Side-chain swaps in a nanobody against an Aha1-like domain

The starting design was a 124-residue nanobody, modelled against an Activator of Hsp90 ATPase homologue 1/2-like C-terminal domain-containing protein from Actinomycetes. All structures and binding outcomes here were computed, and none was measured in the laboratory.

Target: MPHPFEIREDITVEATPDQVWEAIATGPGISSWFLGRTEVEPAEGGRVRIEMPDWSSEATVTAWKPGRHFAYREDENPDGTFMALEYHVEGNGSSTVVRFVHSGFLGDDWEDEYDALTQGDRMYLEKLGVYLKHFAGRTATFTLFETRENIPRERAWNALRTVTGLGETVSVGDKARITVDGLAPAEGVIDFARLPHWVGVTTDDGFYAFMHAQDSVVIEYSGFGDVDGPAIERAWQSWLTTTFA

Starting nanobody: QVQLVESGGGLVQAGGSLRLSCAASRRGFSILSMAWFRQAPGKEREFVAKIRWISDSTTYGDSVKGRFTISRDKGKNTVYLQMDSLKPEDTAVYYCAARMRPYGGPLGKRRDYWGQGTQVTVSS

This is the structural model for those sequences.
């Protein structure tokens, strides 16, 4: 019935171990690059709560070694399934290795789910890297998560390349120019890319992840400072509706 | 918000056929699988058929194997149940179910959603 799984990913980030710890093990830090609003009680046995508009998750801290090791495990579902995340922080000075383990038990259809989780984990670790590189120590003032389903990959990327000013090939360091109705044009730089999966664009005010996953267009944004969150939300909702009508 | 809407039920003679449909709305969620269950009066809900959304792999309950076919149209977010060689024992309310996960990363619990059901009656 439940099927065990484990995903391991390592990244090296241009940040101190303390900056990494603040980003991965505090509510404000996690909330700035990860999905949703997160609260963390900083102790083994403490609670972790993740809130989204349409769902939430609760978990228990299973390892708490400040600056080095943070792990938590979701409350088990009645069918015995659950997921757990674990971070090990290793390094000195301004370069730190983050070892990430995502594990637990999946249901009967675990293979399809495992593939999706692997891609999601890689994307979110890229976001962690961007956050630490450009916004470390700051807390996002606005976050965006918008989707549009049933869009074939080619149509999705044709549209996404147009709205970001990107060409057929994309390299880290390339310039981007985001032009969406309702917002001033924003200059940006590509900080990560793995086509046909995702592209990350960093602007002065925050960073985007543009994705195509499981026949869906997904747009995520973390904004810092005095960004106009409602205007950003309206613009991207309208763009998705109009572009893929 | 997730909604599942079944259609295609009705009255049919034994030996006949019906095709059920279930359309899903799923903004912000990924479909992992869709399934059909049925419940006859006085009985427990019974598994009928399941289809995995990405791989198109199918599984059937023993009582319907060889007579029923599940399929899907990803573009319409719709699952179908083609029911052939119907028997009076197939009389039941048929429920569509979907297992889904929120988009957006390494967490977010799987959830099961159910339709309202559609009546199938097979007369002798």
């Amino acid at each position: 019935m439940p099927h065990p799984f484990e995903i391991r990913e390592d990244i090296t980030v241009e940040a101190t171990p303390d900056q990494v710890w603040e980003a991965i093990a505090t509510g404000p830090g996690i909330s700035s690059w990860f999905l949703g609003r997160t609260e963390v009680e900083p102790a083994e046995g403490g609670r972790v709560r993740i809130e989204m508009p349409d769902w939430s998750s609760e978990a228990t801290v299973t390892a708490w070694k400040p600056g080095r090791h943070f792990a938590y495990r979701e409350d088990e579902n009645p069918d015995g399934t659950f997921m757990a995340l674990e971070y090990h922080v290793e390094g000195n000075g301004s370069s730190t290795v983050v070892r990430f383990v995502h594990s637990g038990f999946l249901g009967d259809d675990w293979e399809d789910e495992y593939d999706a989780l692997t891609q999601g984990d890689r994307m979110y670790l890229e976001k962690l890297g961007v956050y630490l590189k450009h916004f470390a120590g700051r807390t996002a003032t606005f976050t965006l998560f918008e989707t549009r389903e049933n869009i074939p990959r080619e149509r999705a990327w044709n549209a996404l390349r147009t709205v970001t000013g990107l060409g057929e090939t994309v390299s880290v360091g390339d310039k981007a120019r985001i032009t969406v109705d309702g917002l001033a044009p924003a200059e940006g730089v590509i900080d990560f890319a793995r086509l046909p999966h995702w592209v990350g664009v960093t602007t002065d005010d925050g960073f985007y992840a543009f994705m195509h996953a499981q026949d869906s267009v997904v747009i995520e944004y973390s904004g810092f400072g005095d960004v106009d969150g409602p205007a950003i939300e309206r613009a991207w909702q309208s763009w998705l509706t109009t572009t893929f009508a | 918000q997730v909604q599942l809407v079944e259609s295609g039920g009705g009255l049919v003679q034994a030996g006949g056929s019906l095709r059920l449909s279930c359309a899903a709305s799923r903004r912000g969620f990924s479909i992992l699988s869709m399934a059909w269950f049925r419940q006859a009066p006085g009985k427990e809900r019974e598994f009928v058929a399941k289809i995995r959304w990405i791989s198109d792999s199918t599984t059937y309950g023993d009582s319907v194997k060889g007579r029923f076919t599940i399929s899907r149209d990803k573009g319409k977010n719709t699952v179908y149940l083609q029911m052939d060689s119907l028997k009076p024992e197939d009389t039941a309310v048929y429920y569509c179910a979907a297992r889904m996960r929120p988009y957006g990363g390494p967490l977010g619990k799987r959830r099961d959603y159910w339709g309202q059901g559609t009546q199938v009656t097979v007369s002798s």

Residues are numbered sequentially along each chain, without an antibody numbering scheme. The binder's CDR3 loop supplied most of the hydrophobic contact: P106 and L107 lay in a pocket that included target F34, I50, Y72 and L85, while P102 rested on target W55. Binder R52, R101 and R110 formed salt bridges with an acidic patch made of target D109, E111 and E113, and CDR1 ran alongside target T147, E149 and Q214. Each variant was built on the best design so far, called the parent, and compared with it.

1. The predicted outcome of Y103F for engagement of the target was an improvement. The binder's tyrosine had lain against target F145, T147 and S216, hydrogen bonding to the serine. Phenylalanine lacked that hydroxyl and settled against target A213, Q214, S216 and V218, suggesting that this partly nonpolar surface suited a plain ring better. The variant became the parent.

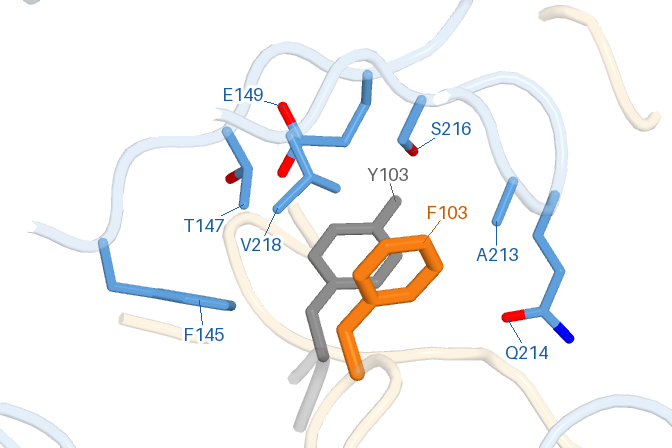
Y103F near target F145, A213, S216 and V218, with the old side chain gray, the new one orange and target residues blue. Only one of the repeated predictions is pictured each time, with dashes for its possible hydrogen bonds; the text counts only contacts that most of the models share.

2. In this binder, P106M did not alter predicted binding. Methionine kept proline's contacts with target F34 and Y124 and its backbone hydrogen bond to target H102, and reached on to L85, F100 and D121. The pocket apparently had room, but the extra contact brought no net gain, and the parent stayed.

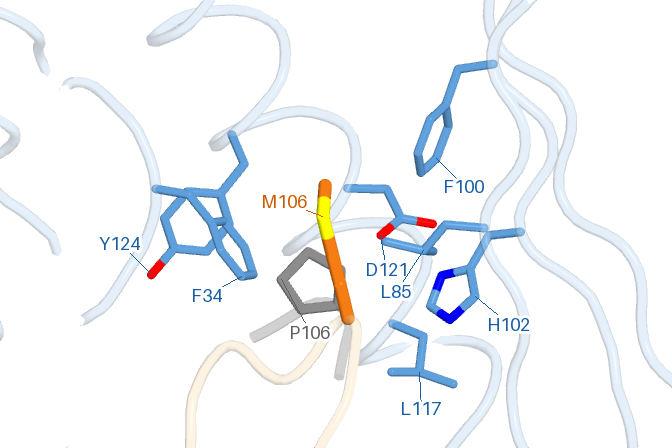
P106M among target F34, L85, F100, H102 and Y124.

3. The R101L variant was predicted to engage the target about as strongly as the parent did. Leucine still touched target E113 but could not form arginine's salt bridge with it. That charge pair seemed dispensable, perhaps because solvent-exposed salt bridges often contribute little. The swap was not kept.

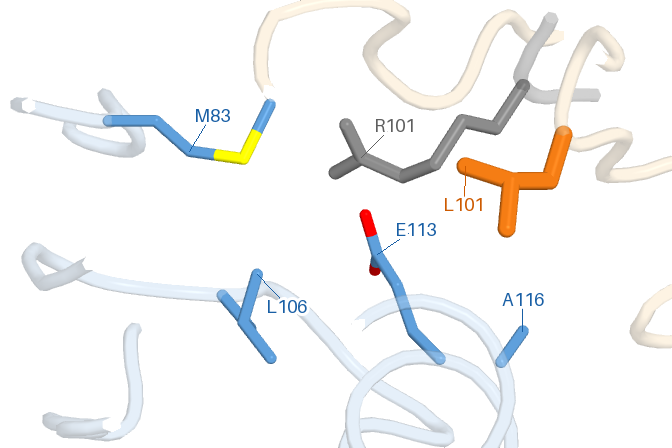
R101L beside target E113 and A116.

4. The modelled outcome of F29K was a loss. The binder's phenylalanine had leaned on target W55, whereas lysine formed a salt bridge with neighbouring D54. The new charge pair was probably poor compensation for contact between aromatic rings, and the parent stood.

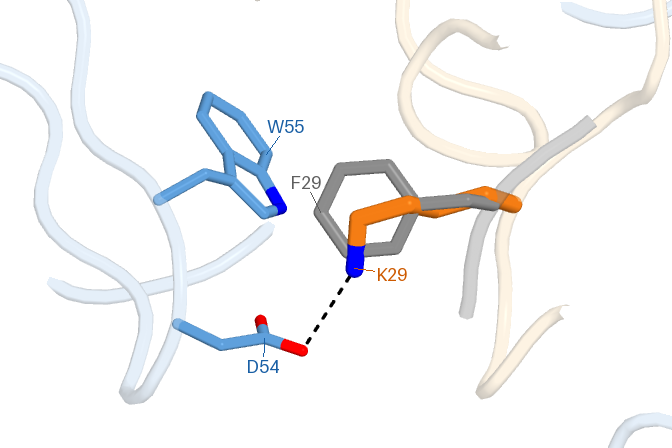
F29K beside target D54 and W55.

5. Together, S30Y+R101I+P106M boosted predicted binding. Binder Y30 traded serine's hydrogen bond to target Q214 for broader contact with A116, A213 and Q214. Binder I101 gave up the salt bridge but touched target L117 as well as E113. Binder M106 lay among target W33, F34, L85 and F100, with backbone hydrogen bonds to H102 and D121. Greater nonpolar coverage plausibly helped, but no single swap could take the credit, and P106M alone had been neutral. All three were carried forward.

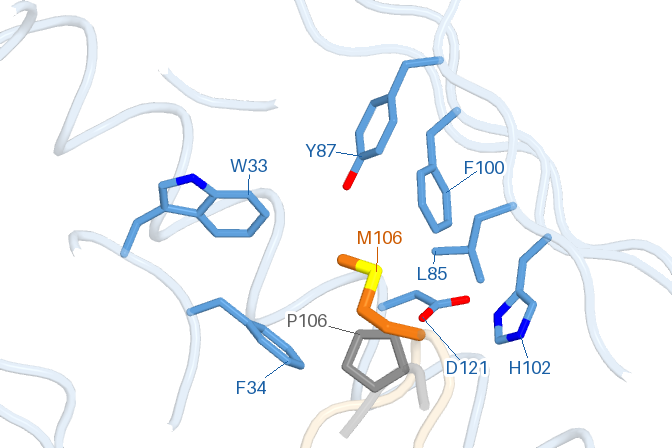
P106M, one of this variant's swaps, among target W33, F34, L85, F100 and H102.

6. The I101P variant was predicted to engage the target far less strongly than the parent did. Isoleucine had touched target E113 and L117, but with proline the binder could not be placed reliably, leaving no contacts to interpret. Proline restricts the backbone and removes its amide hydrogen, so it may have distorted CDR3. The swap was dropped.

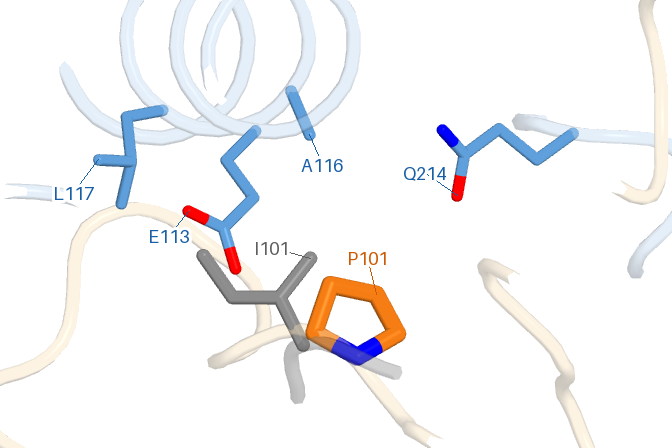
I101P with target E113, A116, L117 and Q214.

7. For R52E, the computed outcome was a loss. The binder's arginine had formed salt bridges with target D109, E111 and D112. Glutamate instead put a negative charge close to D109 and D112, most likely turning attraction into repulsion. Arginine stayed.

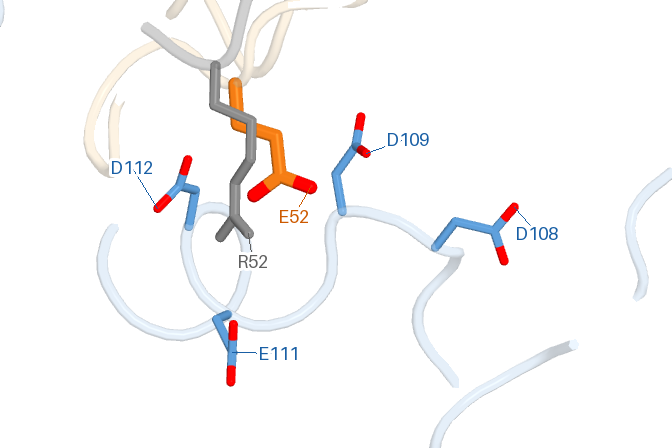
R52E facing target D108, D109, E111 and D112.

8. K50T reduced predicted binding. The binder's lysine had paired with target D109, while the short, neutral threonine made no lasting target contact. Binder R52 also lost its salt bridge to target D112. The acidic patch again appeared to favor long, positive side chains, and lysine was retained.

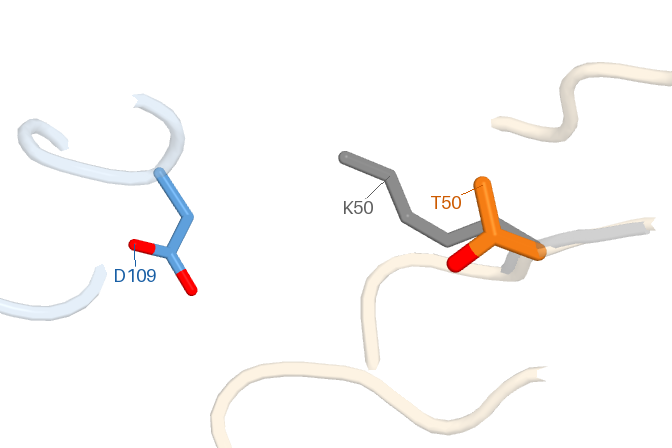
K50T near target D109.

9. The I101T+P102L+R111Y variant was expected to bind far less strongly than the parent. Binder T101 kept contact with target E113 but lost L117, and binder L102 touched target W55 as proline had. Binder Y111 also met W55, but lacked arginine's hydrogen bond to the backbone of target S56. Losing the loop's proline may have changed its shape too, though the damage could not be assigned to one swap. None was kept.

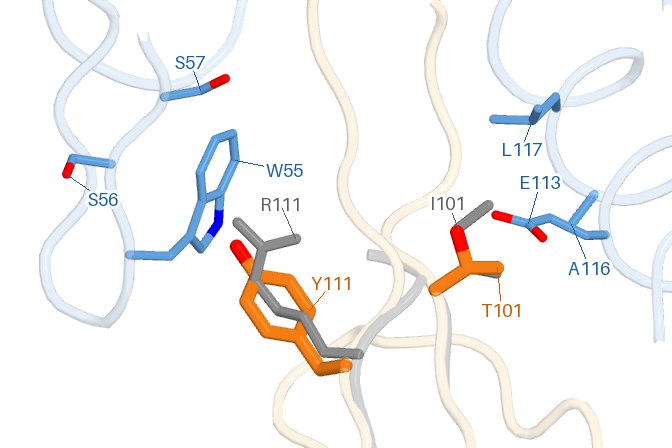
I101T+R111Y, two of this variant's swaps, near target W55, S56, E113 and L117.

10. The predicted outcome of G105E was a loss. The binder's glycine had only grazed target F34, H102, L117, G120 and D121. Glutamate leaned on target W55, while binder I101 and F103 lost their respective contacts with target L117 and A213. A larger, charged side chain at the pocket's mouth probably disturbed the loop's seating, and glycine remained.

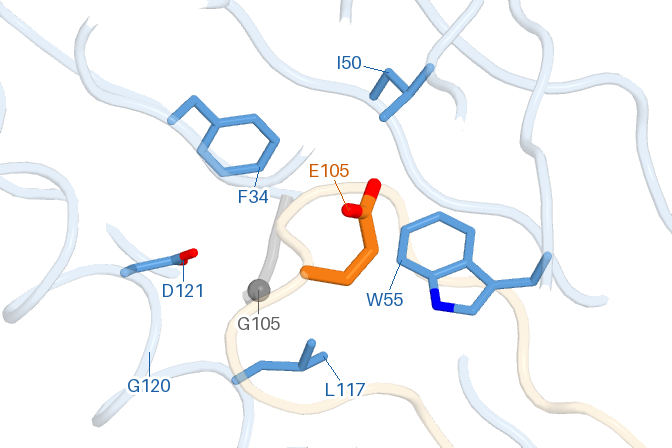
G105E among target F34, W55, L117, G120 and D121.

11. In this binder, G108S boosted predicted binding. Like glycine, serine only brushed target W55, M83 and L117, and elsewhere binder I101 lost contact with target E113. The contacts did not explain the gain, although serine might have steadied the loop by being less flexible. This variant became the parent.

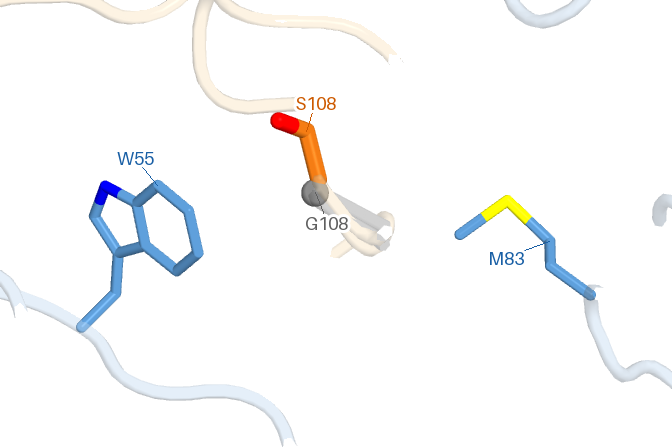
G108S near target W55 and M83.

12. The Y30I+I101V+R111Y variant was modelled as engaging the target far less strongly than the parent did. Binder I30 kept target Q214 but lost A116 and A213, and binder V101 touched target E113 in place of L117. Binder Y111 met target W55 but lacked the hydrogen bond to S56. R111Y had also appeared in variant 9, but never alone, so its share of the loss remained uncertain. The parent was unchanged.

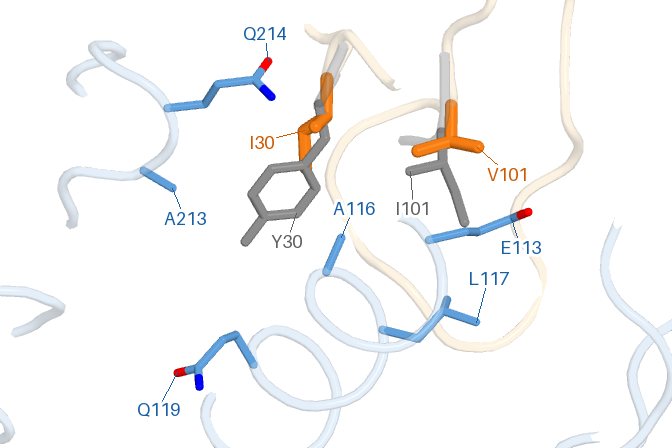
Y30I+I101V, two of this variant's swaps, near target E113, A116, L117, A213 and Q214.

13. The computed outcome of M106V was a loss. Valine kept target F34, L85 and the backbone hydrogen bond to H102, but gave up W33, F100, L125 and the bond to D121. Shorter reach was unlikely to be the whole reason, since compact proline had matched methionine in an earlier parent. Valine's branching close to the backbone may also have fitted poorly. Methionine stayed.

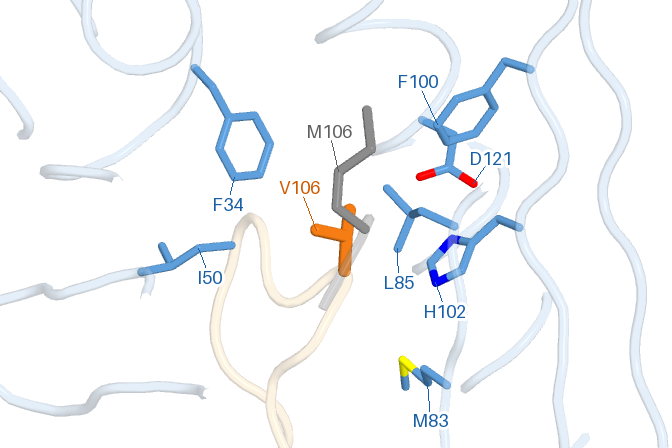
M106V among target F34, L85, F100, H102 and D121.

14. R111P reduced predicted binding. Arginine's hydrogen bond to the backbone of target S56 disappeared, and proline made no consistent target contact. Binder F29 also lost target W55, and binder I101 lost target L117, hinting at a wider shift of the interface. The swap was not kept.

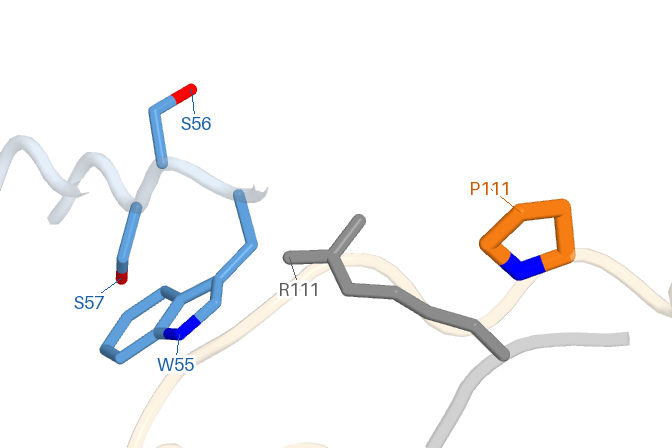
R111P beside target W55, S56 and S57.

The best design overall was variant 11, carrying S30Y+R101I+Y103F+P106M+G108S. It was predicted to bind far better than the starting design, with a confidently modelled interface.

Final nanobody: QVQLVESGGGLVQAGGSLRLSCAASRRGFYILSMAWFRQAPGKEREFVAKIRWISDSTTYGDSVKGRFTISRDKGKNTVYLQMDSLKPEDTAVYYCAARMIPFGGMLSKRRDYWGQGTQVTVSS

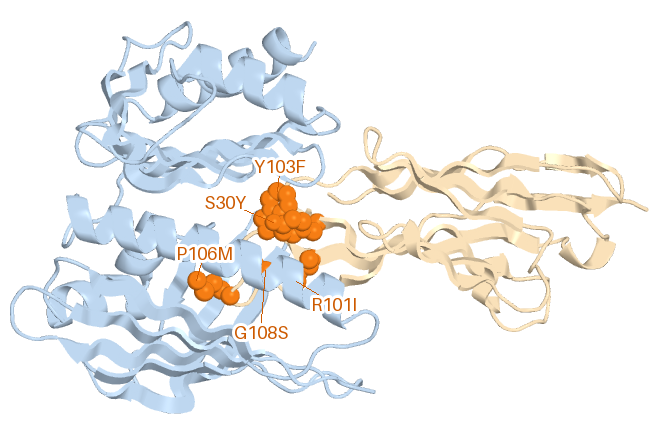
The final complex, with the target pale blue, the binder pale orange and the side chains that differ from the start as orange spheres.

Against this target, the predictions favored a hydrophobic CDR3 tip supported by positive charge. Binder M106 and L107 occupied the pocket lined by target W33, F34, I50, Y72, L85 and F100, while binder K50 and R52 matched target D109, E111 and D112. Aromatic rings suited binder position 29, against target W55, and position 103, where phenylalanine beat tyrosine near target A213 and V218. Small residues suited the loop, with glycine at binder position 105 and serine at 108, and arginine at 111 supplied a hydrogen bond to the backbone of target S56. Binder Y30 and I101 covered target A116 and L117 respectively, though their benefit was seen only in combination with M106.

The predictions argued against removing or reversing the positive charge at binder positions 50 and 52, and against lysine at 29, glutamate at 105, valine at 106 and proline at 101 or 111. Extra contacts or a new salt bridge did not by themselves ensure stronger predicted binding: the side chain had to suit the surface it faced and, it seemed, leave the loop well seated.